Biochemist: The target is a YHS domain protein from Gammaproteobacteria, possibly just one domain of it. A 90-residue minibinder is designed against it.

Target: MKKRFTLKALFTAVAITASSFSFAGVDTQTDSNDVILAGHDAVAYFTQNKPVLGQAQYTAVHDDAIYRFSSAQNRDAFNANPEKYAPAYGGFCAFGATFGKKFDIDGKAFEIVDGKLYVNKNPEVYKAWKKDIPKHLIEANEQWPSIEFTPSGEL

Starting binder: NREERRAGLSPRQREEYDHDRLAFAGDNEDVTDEEIERAYQEEKRDSDRRYLPRTIRRLRREIAAGEPGSPAVRADRRELRRLQRKLAAL

The predicted pose of the binder on its target:
């Protein structure tokens, strides 16, 4: 009997179920260590309204990505409701998603719109995106279902 | 040349063109379209170097757990060979 019931295993089991209909896993914008948001604390964007780097000892796994947090409190808040804090578009650039593309991000260019975290590749992309957020979100939401599970190298 | 290329694009293609320049060049007007395309292709190759090994390992596990000789396992083996060739070419 296999008993691998960790919090990571529960979330991984959901991701495994999703990926059993695809030979590519859920695609998220991660670094070489599988860390999303360029290591920034997903909860701190909401509670502190600024990019805050997480620490290696406070982590959670969600959708095959490692989230780092600046405190145990933020990690626990994330684990209680991951979908509340997880970035839109797998943590890829929101403006890139408008065009069906997946771009890496630096974690510092962000915006919260209607309770959802969006990130952009860099400050110049963010300034352009911000000029018409509703339009870009409509177009990104039209594109995202067709690329959600496609690795960025194949786009 | 940049203005001529941009002028031939649809409004949506211009937005994408402008986005790609901002993503890889910021406000540096001296970066050519060819340099931006190269940077984009490098970003895609870096993504493949990062994620293909992980995908290959997961696919091997799925093949090992599957019913030998089944259509699903045969399809997985074909995809595995495709991904291994892709990785080797990087």
């Amino acid at each position: 009997m296999k008993k691998r019931f960790t919090l990571k295993a529960l979330f991984t089991a959901v991701a495994i179920t999703a990926s059993s209909f695809s030979f590519a896993g859920v695609d998220t914008q991660t670094d070489s260590n599988d860390v999303i948001l360029a290591g920034h604390d997903a909860v701190a964007y909401f509670t502190q309204n600024k990019p805050v780097l997480g620490q290696a000892q406070y982590t959670a796994v969600h959708d095959d990505a490692i989230y780092r947090f600046s405190s145990a409190q933020n990690r626990d808040a994330f684990n209680a409701n991951p979908e509340k804090y997880a970035p839109a578009y797998g943590g890829f650039c929101a403006f890139g998603a408008t065009f069906g593309k997946k771009f890496d991000i630096d974690g510092k260019a962000f915006e919260i719109v209607d309770g959802k975290l969006y990130v952009n590749k860099n400050p110049e992309v963010y300034k352009a995106w911000k000029k018409d957020i509703p339009k870009h979100l409509i177009e990104a939401n039209e594109q995202w279902p067709s690329i959600e599970f496609t690795p960025s190298g194949e786009l | 040349n940049r203005e001529e290329r941009r002028a031939g694009l649809s409004p949506r293609q211009r937005e994408e063109y402008d986005h790609d320049r901002l993503a890889f060049a910021g406000d540096n007007e001296d970066v050519t379209d060819e340099e931006i395309e190269r940077a984009y292709q490098e970003e895609k190759r870096d993504s493949d170097r990062r994620y293909l090994p992980r995908t290959i390992r997961r696919l091997r596990r799925e093949i090992a757990a599957g019913e030998p000789g089944s259509p699903a396992v045969r399809a997985d083996r074909r995809e595995l060979r495709r991904l291994q060739r892709k990785l080797a070419a990087l």

Where is the site?

Structural biologist: Binder helix 2 covers the target's F95, F99 and F103, while helix 3 reaches loops around T30 and G153. All structures and binding outcomes here are computed, not measured.

Biochemist: What does the binder mutation Q13E do?

Structural biologist: Predicted binding is far weaker. Q13, in helix 2, has no steady target contact, yet adding a negative charge leaves no reliable pose. The contacts don't explain why.

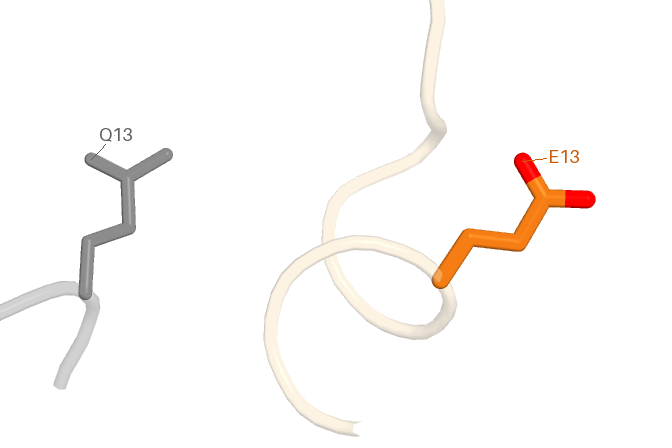
Q13E on the earlier pose, with no target residue nearby; close-ups show old side chains gray, new ones orange and target residues blue. Dashes in these pictures mark polar contacts in a single prediction; the discussion ignores those that don't recur across predictions.

Biochemist: And R54Q, in helix 3?

Structural biologist: Predicted affinity falls sharply. R54 forms a salt bridge with target D34 and hydrogen-bonds to the S32 backbone. Neutral glutamine keeps neither, the pose shifts, and binder Y40, E43 and S47 lose hydrogen bonds too.

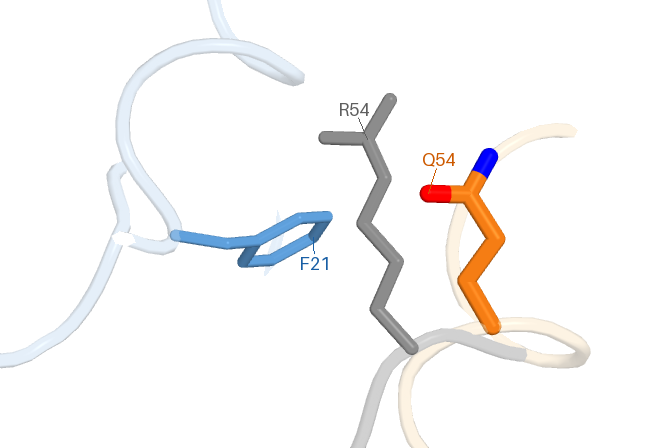
R54Q on the new pose, with target F21.

Biochemist: What about R54N?

Structural biologist: It underperforms badly in silico, with no dependable pose. Both amides lack arginine's charge and reach, which suggests that the link to target D34 anchors helix 3.

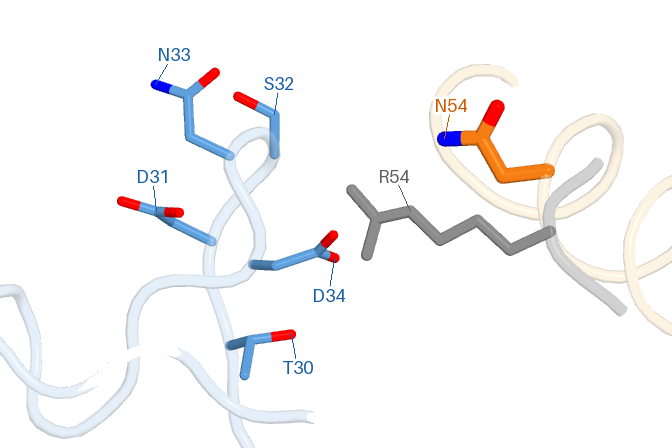
R54N on the earlier pose, with target T30 to D34.

Biochemist: How does F24P fare?

Structural biologist: Predicted affinity decreases greatly. F24, in helix 2, rests against target F103 and K121; with proline, the placement is uncertain. Proline removes the aromatic ring and may also distort the helix.

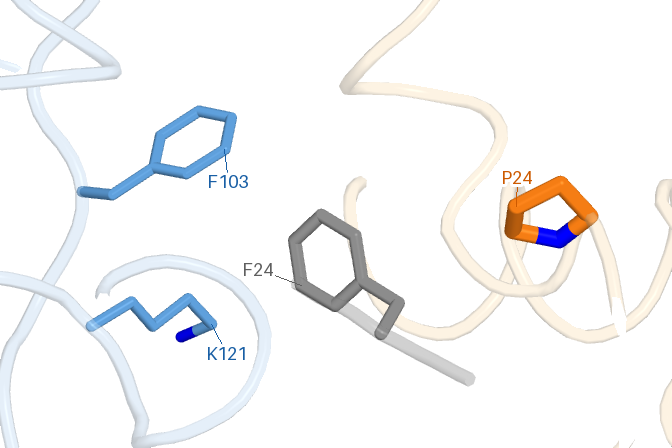
F24P on the earlier pose, with target F103 and K121.

Biochemist: And E43L, in helix 3?

Structural biologist: Predicted binding is much weaker. E43 pairs with target K121 and hydrogen-bonds to the D104 backbone, despite that residue's like charge. Leucine can do neither, probably explaining why no convincing pose emerges.

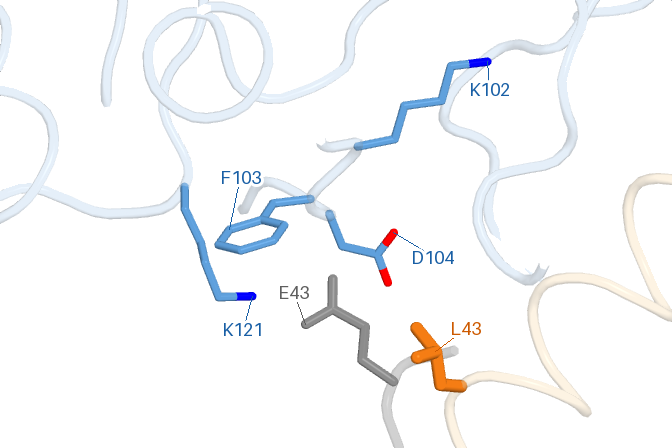
E43L on the earlier pose, with target K102, F103, D104 and K121.

Biochemist: What happens with R50L?

Structural biologist: Predicted affinity falls steeply, and the pose becomes unreliable. R50, in helix 3, hydrogen-bonds to the target's T30 backbone and lies against D31 and S32. A hydrophobic side chain seems ill suited to this polar loop.

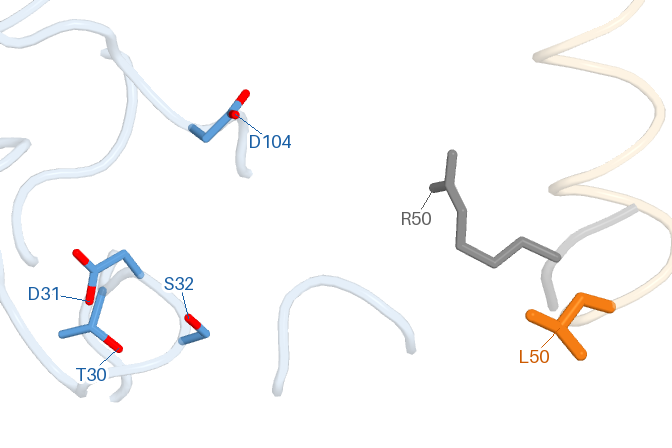
R50L, with target T30, D31, S32 and D104.

Biochemist: And its neighbor, with Y51R?

Structural biologist: That variant heavily underperforms in silico. Y51 lies against target T30, hydrogen-bonding to its side chain and backbone. Arginine yields no trustworthy pose, perhaps because a flexible, charged chain cannot replace a rigid ring.

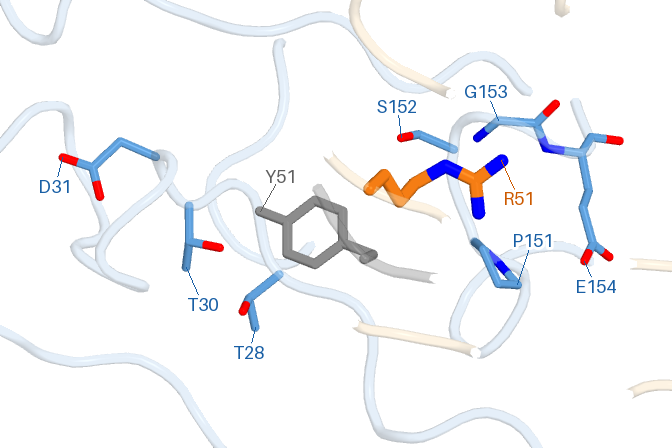
Y51R on the earlier pose, with target T28, T30, D31 and P151 to E154.

Biochemist: What about E15Q+F24D+K44T?

Structural biologist: Predicted binding is far weaker, with no settled pose. The mutations remove E15's salt bridge to target K135, the ring against F103, and the lysine that hydrogen-bonds to the L155 backbone. Since they come together, none can be singled out.

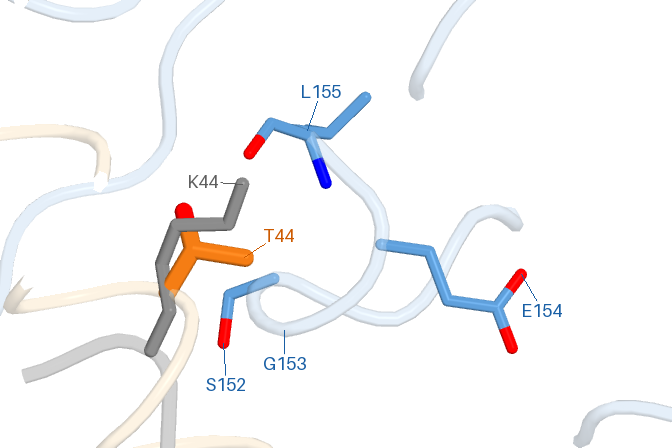
K44T on the earlier pose, with target S152 to L155.

Biochemist: How does I36V compare with the starting design?

Structural biologist: Predicted affinity rises, making this the running best. Neither side chain at this helix 3 position steadily touches the target, and binder D48 loses its contact with target G153. The contacts offer no explanation for the gain.

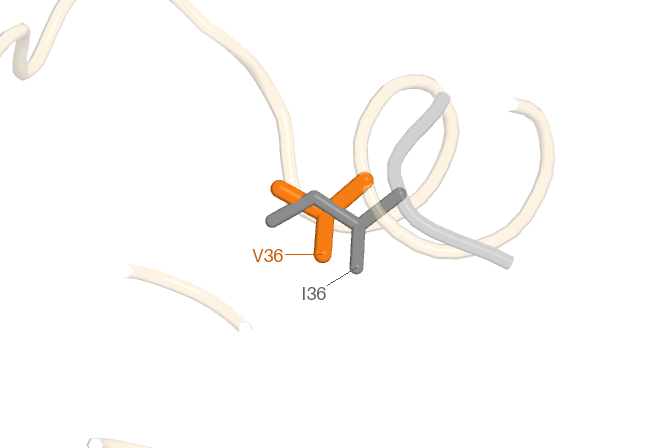
I36V, with no target residue close enough to draw.

Biochemist: What does T55N do on top of that?

Structural biologist: Predicted binding is stronger, so it is carried forward. Threonine has no steady contact from this helix 3 position, whereas asparagine hydrogen-bonds to the target's G25 backbone. Binder E15 also gains contacts with target F95 and H136, while binder Y40 and S47 lose hydrogen bonds, so the cause may be spread out.

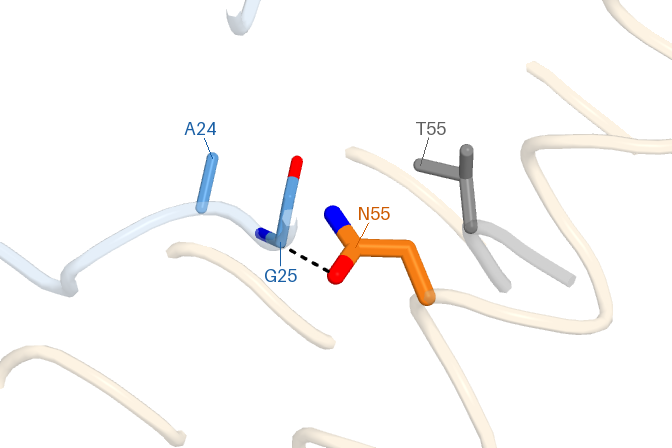
T55N, with target A24 and G25.

Biochemist: And D48L, in the same helix?

Structural biologist: Predicted affinity is about unchanged, and the running best stays. D48 now touches target P151 and hydrogen-bonds to the S152 and G153 backbone. Leucine gives up those bonds but nestles against P151 and G153, apparently an even trade.

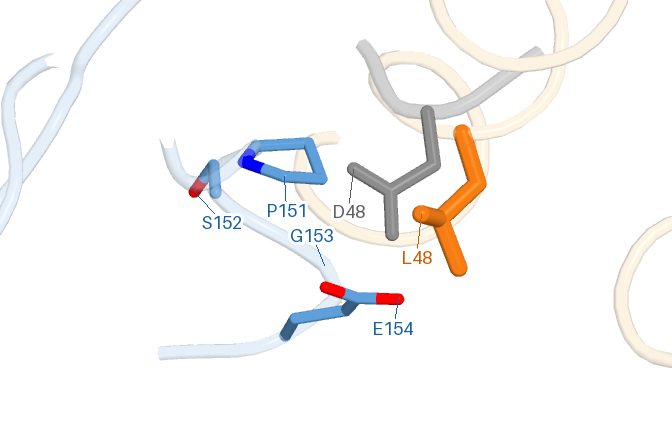
D48L, with target P151 to E154.

Biochemist: What does E43L do in this background?

Structural biologist: Predicted affinity again decreases sharply, with no reliable pose. The glutamate still engages target K121 and the D104 backbone, and the accepted mutations evidently cannot make up for its loss.

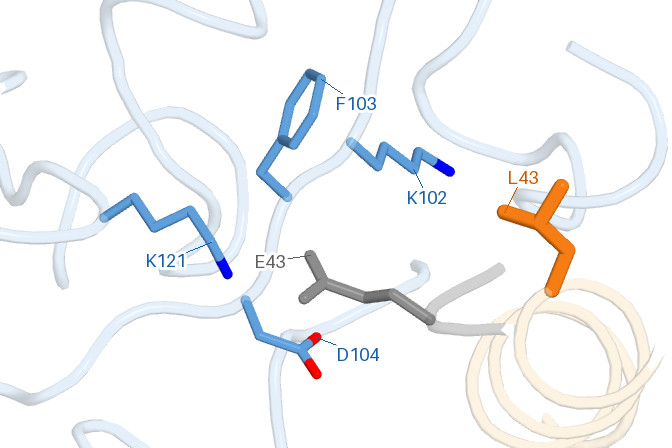
E43L on the earlier pose, with target K102, F103, D104 and K121.

Biochemist: And N55Q?

Structural biologist: It performs about equally in silico and is not kept. The longer glutamine only grazes target A24 and G25, losing asparagine's hydrogen bond. That bond is therefore unlikely to be the whole reason for the T55N gain.

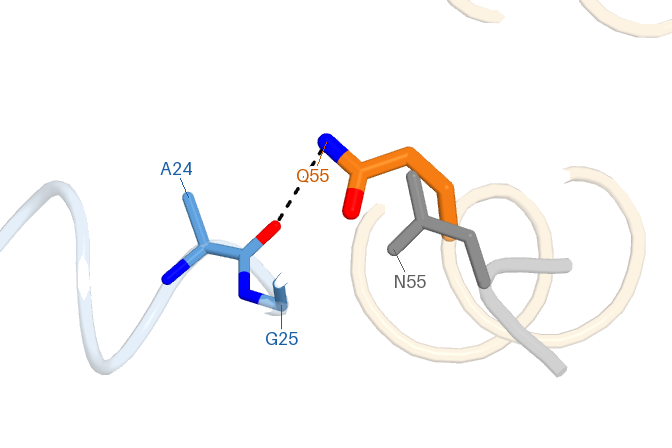
N55Q, with target A24 and G25.

Biochemist: What comes of H19M+D48L+L52Y?

Structural biologist: Predicted affinity increases, and this variant becomes the running best. In helix 2, flexible, nonpolar methionine keeps histidine's contacts with target F95, F99 and F103, exchanging V125 for G96. L48 again meets target P151 and G153. In helix 3, L52 only brushes target P151, whereas tyrosine lies against and hydrogen-bonds to E154, which loses its salt bridge with binder R82. D48L alone makes little difference, so the gain probably involves the other mutations or their combination.

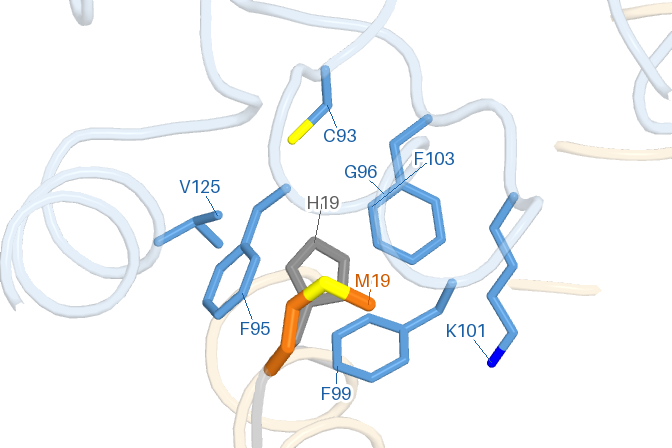
H19M, with target C93, F95, G96, F99, K101, F103 and V125.

Biochemist: And K44H, in helix 3?

Structural biologist: Predicted binding is weaker, so lysine stays. Both side chains touch target S152 and G153, but histidine hydrogen-bonds to the S152 backbone instead of L155. Lysine's length and charge may better suit L155, which ends the chain shown.

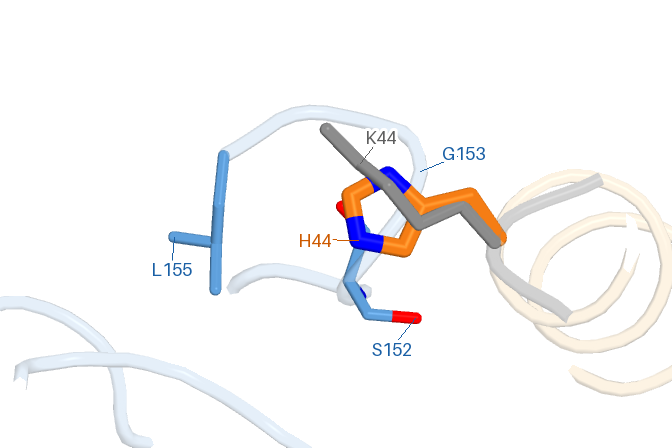
K44H, with target S152, G153 and L155.

Biochemist: Which design is best overall?

Structural biologist: The one carrying H19M+I36V+D48L+L52Y+T55N. Its predicted binding is far stronger than the starting design's, and its interface is modelled with confidence.

Final binder: NREERRAGLSPRQREEYDMDRLAFAGDNEDVTDEEVERAYQEEKRDSLRRYYPRNIRRLRREIAAGEPGSPAVRADRRELRRLQRKLAAL

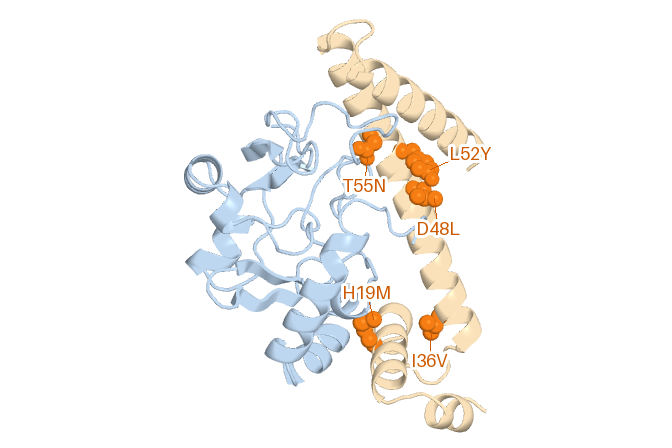
The final complex, with the target pale blue, the binder pale orange and mutated side chains as orange spheres.

Biochemist: What does this target want from a binder?

Structural biologist: The predictions favor nonpolar side chains on its phenylalanine patch, here binder M19 and F24, bordered by complementary charges. Binder E43 meets target K121, R54 meets D34, and K44 reaches L155. Binder R12, E15, E16 and D20 add salt bridges, though none is tested alone.

Along the target's loops, the predictions favor arginine at binder position 50, tyrosine at 51 and possibly 52, and an amide at 55. Position 48 accepts aspartate or leucine, and valine is preferred to isoleucine at 36 for unclear reasons.

They disfavor leucine at 43 or 50, amides at 54, proline at 24, arginine at 51, histidine at 44 and glutamate at 13. Positions 13 and 36 show that residues without steady target contacts can still move predicted affinity.